The target is a metal-binding protein from Geoglobus, or possibly one domain of it, and the binder is a 63-residue minibinder.

Target sequence: MDLVELIAEMAERKGIRVDSISVIEKIKTDSRTRWKCKFGCMYYGKRYSCPPEVPENFTEFIGSYRKAVVITYSFRDYMEDKKRMQELLPELESRLLEKYPLAFALFPGGCDLCDECSYEKTGECVKKERVRPSVSSMGIIVSQFGIRIGDSRSVAVILLD

Starting design: MRYIAELAGGIYVVVTPDELPELRRLVADALARADRGAIEFNGQRIEVERPDDPPVKVIKELR

Backbone model:
Amino acid sequence: MDLVELIAEMAERKGIRVDSISVIEKIKTDSRTRWKCKFGCMYYGKRYSCPPEVPENFTEFIGSYRKAVVITYSFRDYMEDKKRMQELLPELESRLLEKYPLAFALFPGGCDLCDECSYEKTGECVKKERVRPSVSSMGIIVSQFGIRIGDSRSVAVILLD
Amino acid sequence: MRYIAELAGGIYVVVTPDELPELRRLVADALARADRGAIEFNGQRIEVERPDDPPVKVIKELR
């Protein structure tokens, strides 16, 4: 109860249009997403949030959690709303640490927190404590949550415990 | 102005007052012939089931 209200209220204050919040016990992973990252994403090797920087043991990592929250949101401006969500998620995670000491957020897509990415330019991210792996880098296919690609909608995940 | 509405199974949707009648109708239609069903709402497929309490419950108004 307080979890869902906290998420919805904080997102609303950030101007994020949350559509649904789902508390689930199991997230399925599929290692084939990493092939799509390497051969299909412009951020591969260019963001701290993305492979190859993100470790490959995501199946074990995701599988160690028994509870997660899945947040779906609609965007009107893809990049602006993505940035807002990526700014919100570390704050949400921090607020959840009191109840869930191992809470861990996953970004909707590769990191866009900075106007010019220092990791891409110099090899060193300047916001490591706020960056989180993208949902797809962790083997997660969003269609398992009932979302169709191309619906002006994105997904964030917070692993709880 | 939006509301948090609870559906069975630990799923919550955030809706406008204008969207509530359609949500209630879709859930009622999905459960008309069975204790479980699925709806398509705002581009998302949501599984629903017949609860002991109302199948769509508004729990909070968002500011």

The target's site combines a helix face (Val4, Glu5, Ala8, Glu9, Glu12), a stretch running into a strand (Arg17 to Val23), and a patch from Phe145 to Arg153. All structures and outcomes here are computed, with no laboratory measurement behind them.

Each mutant is built on, and compared with, the best design so far. Mutated residues belong to the binder, and the residues they contact belong to the target.

## Mutant 1

p.Ile4Pro and p.Tyr12Pro alter two strands. Ile4 rests on target Glu5 and Ala8, while Tyr12 covers Val4 and pairs backbones with Ile21. The mutant ranks far lower, with no reliable binding mode. Proline lacks an amide hydrogen, so it probably disrupts strand pairing.

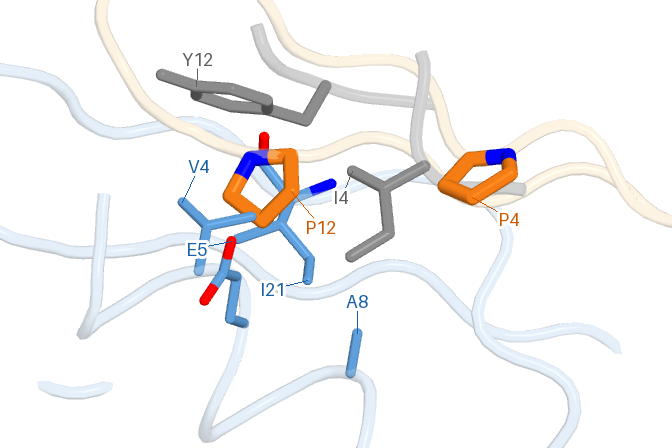
p.Tyr12Pro and p.Ile4Pro overlaid on the earlier pose near Val4, Ala8 and Ile21, with old side chains gray, new ones orange and target residues blue. Dashes in these pictures mark polar contacts in a single prediction; the text counts only contacts that most of the models share.

## Mutant 2

p.Arg2Trp, p.Ile4Trp and p.Ile59Met come together. Arg2 forms a salt bridge with target Glu12, lies against the like-charged Arg17 and hydrogen-bonds to Val18's backbone. Ile4 meets the helix; Ile59 has no lasting contact. The modelled interface deteriorates sharply and the placement becomes uncertain. Two tryptophans may crowd the helix face.

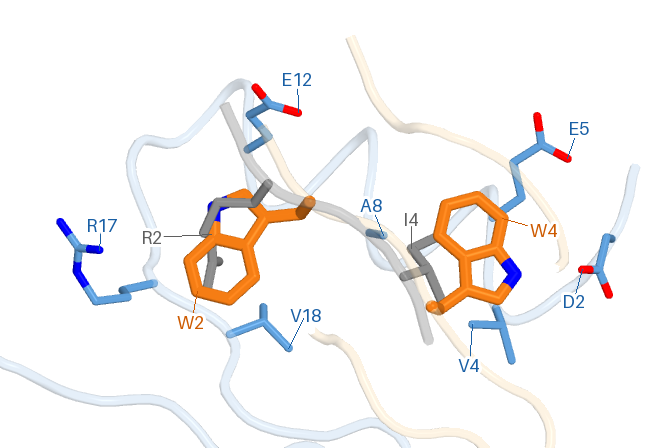
p.Ile4Trp and p.Arg2Trp near target Ala8, Glu12 and Arg17.

## Mutant 3

p.Arg2Asn, p.Glu40Met and p.Gln44Glu replace Arg2, Glu40 (salt-bridged to target Arg148) and Gln44, which hydrogen-bonds to Ser20 and Phe145's backbone and leans on Ile147. The combination is predicted to be severely damaging. No dependable pose emerges, plausibly because two salt bridges and a hydrogen-bond donor go at once.

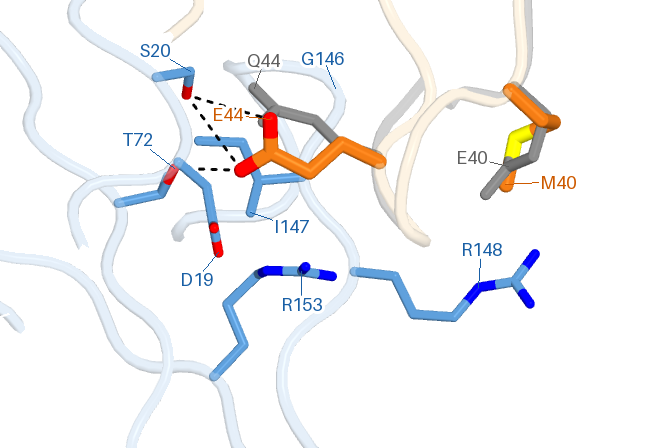
p.Gln44Glu and p.Glu40Met near target Ser20, Ile147 and Arg148.

## Mutant 4

p.Arg2His and p.Ile4Met change the residues contacting target Glu12 and Ala8, respectively. The mutant ranks lower and cannot be placed confidently. Histidine may lack arginine's reach and charge, and methionine the strand-favoring branch of isoleucine.

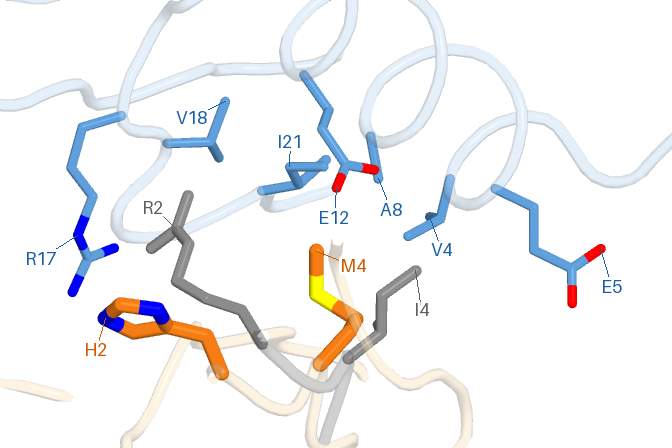
p.Arg2His and p.Ile4Met near target Glu5, Ala8 and Glu12.

## Mutant 5

p.Arg2Leu and p.Glu40Arg alter both residues bridging to target Glu12 and Arg148, while p.Gly10Ser changes a residue backbone-paired with Val23. This is a poorer predicted binder, with an unresolved pose. Leucine cannot form a salt bridge, and binder Arg40 might repel Arg148.

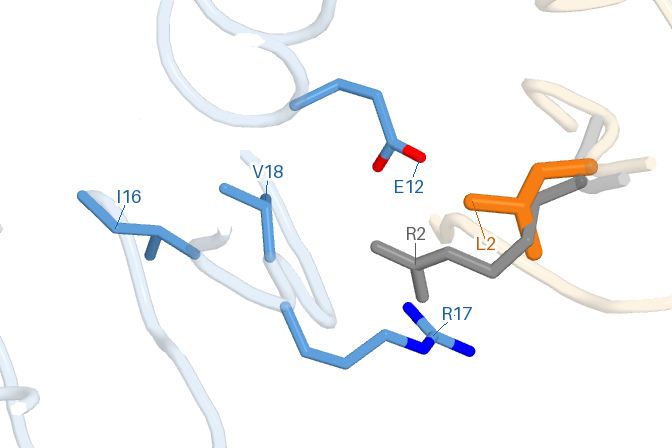
p.Arg2Leu near target Glu12, Arg17 and Val18.

## Mutant 6

p.Tyr12Glu replaces the ring covering target Val4, and p.Gly43Asp a loop residue grazing Gly146, Arg148, Asp151 and Arg153. The pair is expected to reduce affinity greatly. The pose is uncertain, but a carboxylate probably suits the nonpolar Val4 and Ile21 poorly.

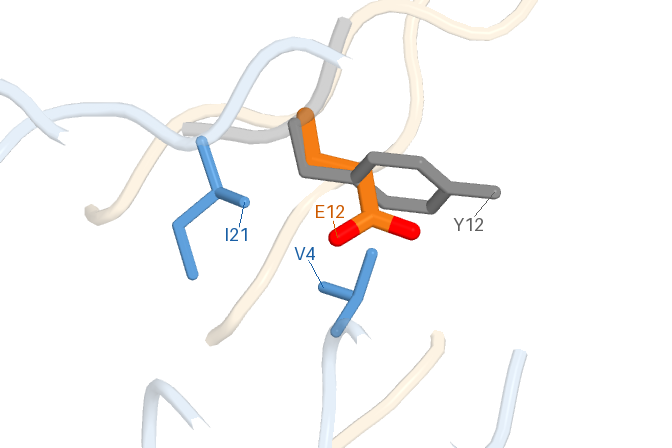
p.Tyr12Glu overlaid on the earlier pose near target Val4 and Ile21.

## Mutant 7

p.Arg2Gln, p.Tyr12Glu and p.Gln44Arg alter the partners of target Glu12, Val4 and Ser20, respectively. The mutant ranks much lower, without a trustworthy pose. The recurring glutamate is suspect, though arginine may also be too long for Gln44's place.

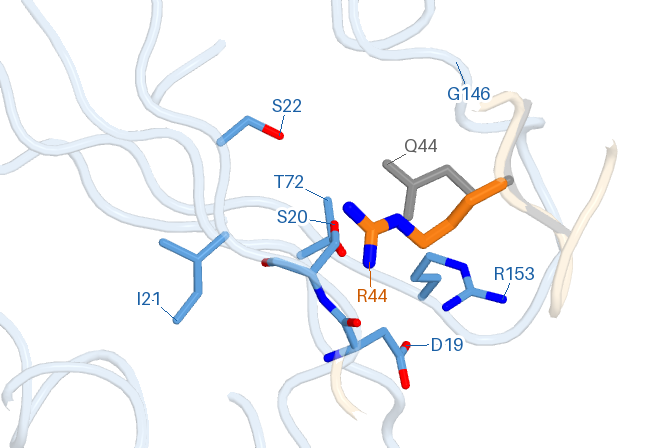
p.Gln44Arg overlaid on the earlier pose near target Ser20, Thr72 and Arg153.

## Mutant 8

p.Arg2Glu, p.Gly10Met and p.Asn42Tyr change Arg2 and two residues whose backbones hydrogen-bond to the target, Gly10 to Val23 and Asn42 to Arg153. The modelled interface deteriorates badly, leaving no clear arrangement. Repulsion between the new glutamate and target Glu12 could contribute.

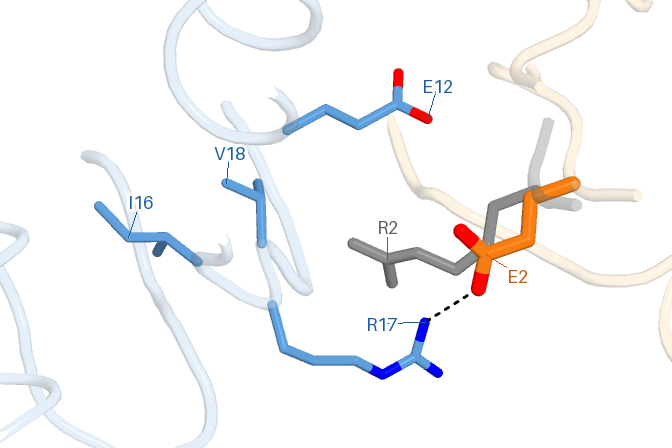
p.Arg2Glu near target Glu12, Arg17 and Val18.

## Mutant 9

p.Ile4Phe, p.Ile11Tyr and p.Gln44Asp affect Ile4 on the target helix, Ile11 brushing Ile21 and Ser22, and Gln44 beside Ser20. The result is a far poorer predicted binder whose position is unsettled. The rings may be too bulky, and aspartate cannot donate hydrogen bonds as glutamine does.

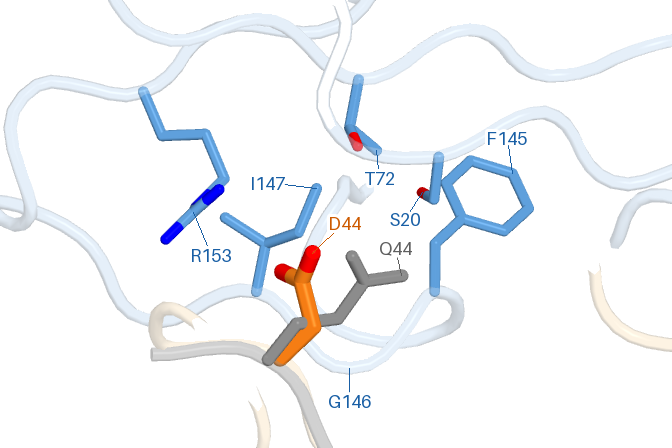
p.Gln44Asp overlaid on the earlier pose near target Ser20, Phe145 and Ile147.

## Mutant 10

p.Ile11Thr and p.Val14Leu lie in the binder's second strand. Ile11 only skims target Ile21 and Ser22; Val14 packs against Val18 and pairs backbones with Asp19. The mutations are expected to enhance affinity greatly, and this becomes the best design so far.

Thr11 hydrogen-bonds to Ser22, while Leu14 keeps both of valine's contacts. Threonine probably supplies a polar partner while retaining a strand-friendly branched shape, and leucine may fill the space by Val18 better, though their shares cannot be separated. The gain comes despite losing the Arg2–Glu12 salt bridge and Gly10's pairing with target Val23.

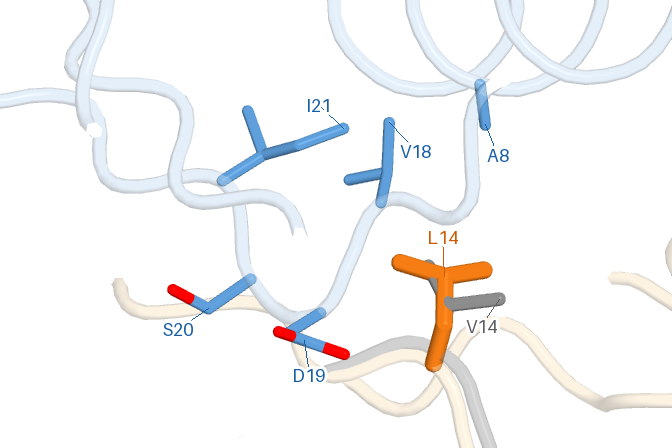
p.Val14Leu near target Ala8, Val18 and Asp19.

## Mutant 11

p.Ile4Tyr, p.Tyr12Gln and p.Arg45Trp replace two residues packed on the target helix and Arg45, which pairs backbones with Gly146. They are predicted to be highly damaging, and no convincing pose remains. Enlarging position 4 while stripping the ring from position 12 may spoil the fit.

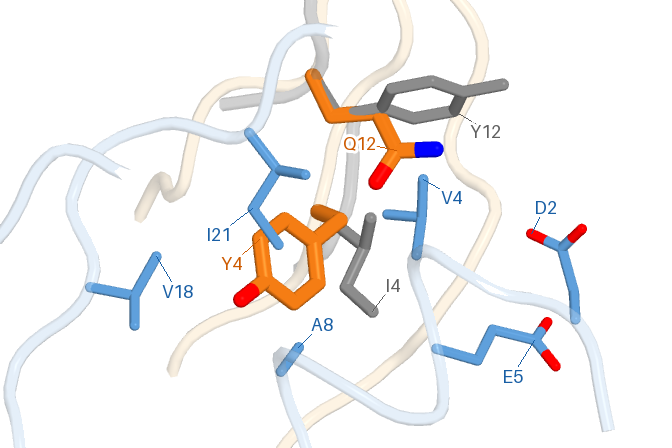
p.Tyr12Gln and p.Ile4Tyr overlaid on the earlier pose near target Val4, Ala8 and Ile21.

## Mutant 12

p.Ala34Gly, p.Pro51Ala and p.Asp53Glu change loop residues with no persistent target contact. The modelled interface improves, and all three are carried forward. The new residues also stay off the target, but binder Arg2 regains its salt bridge with Glu12. Any effect is presumably indirect, since contacts at the mutated sites do not explain it.

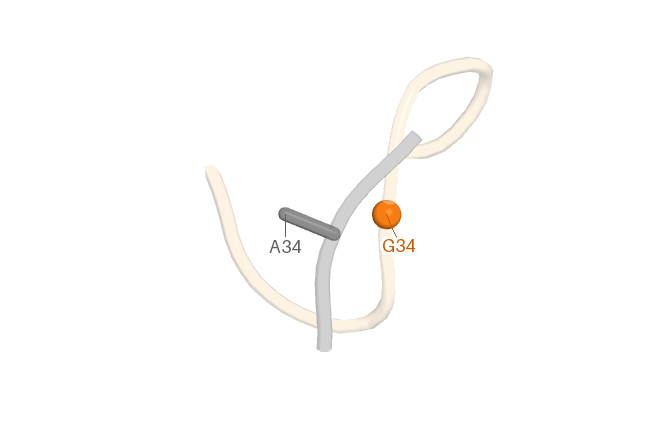
p.Ala34Gly, with no target residue near enough to draw.

## Mutant 13

p.Ile4Leu and p.Leu62Gln face the target helix, where Ile4 contacts Glu5 and Ala8, and Leu62 now spans Ala8, Glu9 and Glu12. The mutant ranks lower.

Leu4 trades Ala8 for Val4. Gln62 still touches Ala8 and hydrogen-bonds to its backbone, but leaves both glutamates. Binder Ile59 gains contact with Glu5, while the Arg2–Glu12 bridge and Gln44's bond to Phe145 disappear. The new hydrogen bond apparently cannot offset these losses.

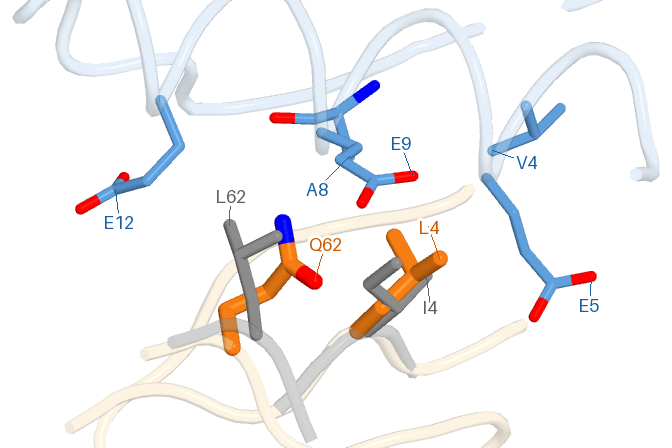
p.Leu62Gln and p.Ile4Leu near target Val4, Glu5, Ala8, Glu9 and Glu12.

## Mutant 14

p.Arg2Ser, p.Val13Ser and p.Ile59Val shorten or alter Glu12's partner and two marginal contacts, Val13 by target Asp19 and Ser20, and Ile59 by Glu5. They are expected to reduce affinity substantially, and the pose is indeterminate. Serine probably cannot span Arg2's contacts and may weaken the strand at position 13.

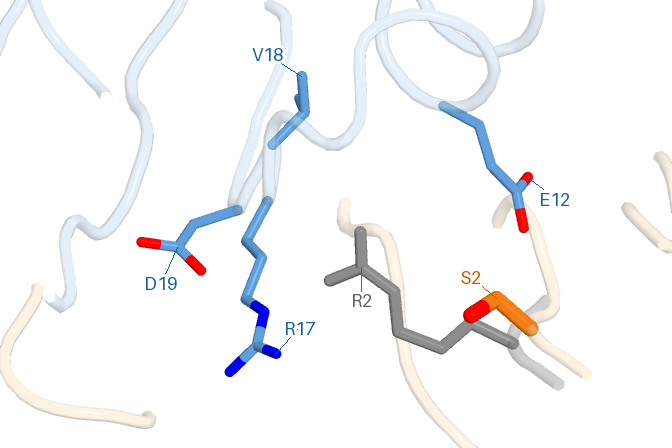
p.Arg2Ser near target Glu12, Arg17 and Val18.

## Mutant 15

p.Arg2Ile and p.Leu62Ala replace two residues that both reach target Glu12. The mutant is a much poorer predicted binder. Neither replacement holds a target contact, and binder Gln44 loses its bond to Phae145's backbone. Both side chains seem too short to reach the helix.

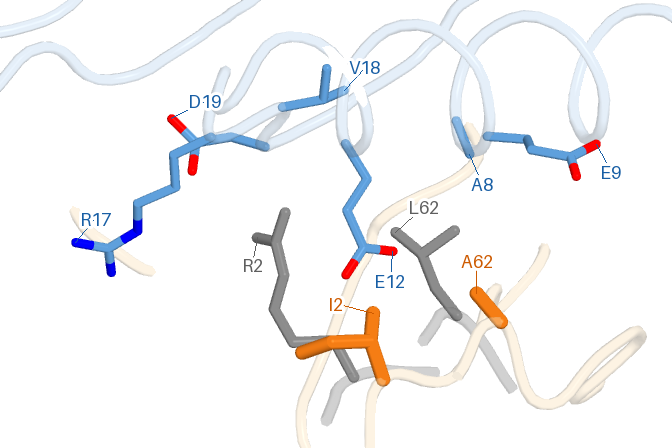
p.Arg2Ile and p.Leu62Ala near target Ala8, Glu12 and Arg17.

## Mutant 16

p.Ala28Glu, in a helix, and p.Asp52Gly, in a loop, alter residues without regular target contact. The pair is predicted to be tolerated, ranking about the same, and is not kept. Both positions remain clear of the target, which likely explains this.

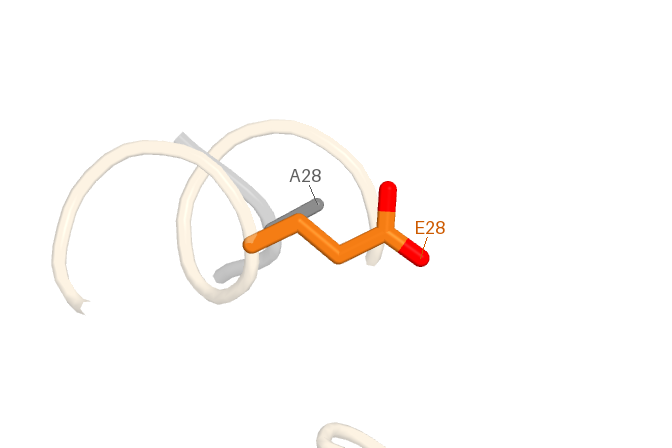
p.Ala28Glu, with no target residue within drawing range.

## Mutant 17

p.Arg2Lys, p.Glu40His and p.Gly43Leu change Glu12's partner, Glu40 (now just grazing target Arg148) and Gly43 (skimming Gly146, Asp151 and Arg153). The modelled interface deteriorates.

Lys2 stays near the like-charged Arg17 but loses arginine's favorable contacts, and His40 makes none. Leu43 packs against Asp151 and Arg153; binder Leu14 gains Ala8 and Gln44 gains Gly146, while Leu62 leaves Glu12. Positive charge alone seems insufficient at position 2, although the accompanying mutations cloud this inference.

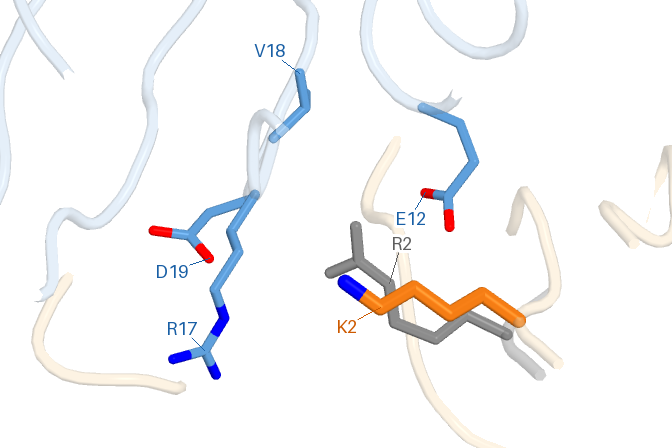
p.Arg2Lys near target Glu12, Arg17 and Val18.

## What the predictions favor

The best design overall is mutant 12, carrying p.Ile11Thr, p.Val14Leu, p.Ala34Gly, p.Pro51Ala and p.Asp53Glu. It ranks far higher than the start, and its interface is predicted with confidence.

Final design: MRYIAELAGGTYVLVTPDELPELRRLVADALARGDRGAIEFNGQRIEVERADEPPVKVIKELR

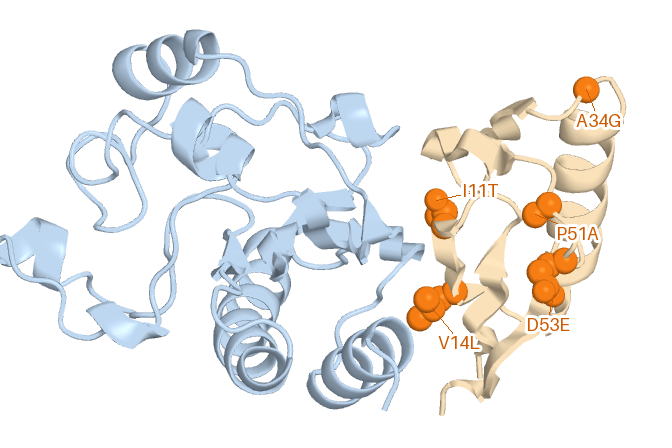
The final complex, with the target pale blue, the binder pale orange and side chains differing from the start as orange spheres.

The predictions favor a binder strand paired with target Asp19 and Ile21, bearing a small hydroxyl at position 11 for Ser22, an aromatic ring at 12 over Val4 and Ile21, and leucine at 14 against Val18.

On the target helix, they favor aliphatic Ile4 and Leu62 around Ala8, with binder Lys60 bridging to Glu9. Arginine is preferred at position 2, for Glu12 and Val18's backbone, although its salt bridge is not indispensable. Binder Gln44 offers a neutral amide to Ser20, Thr72 and Phe145's backbone, flanked by backbone bonds from Asn42 to Arg153 and Arg45 to Gly146.

The predictions disfavor replacing Arg2, proline in the interface strands, aromatic bulk at position 4, polar substitutes for Tyr12, charge at 44, and a small or polar residue at 62. Because every mutant combines mutations, these preferences remain inferences.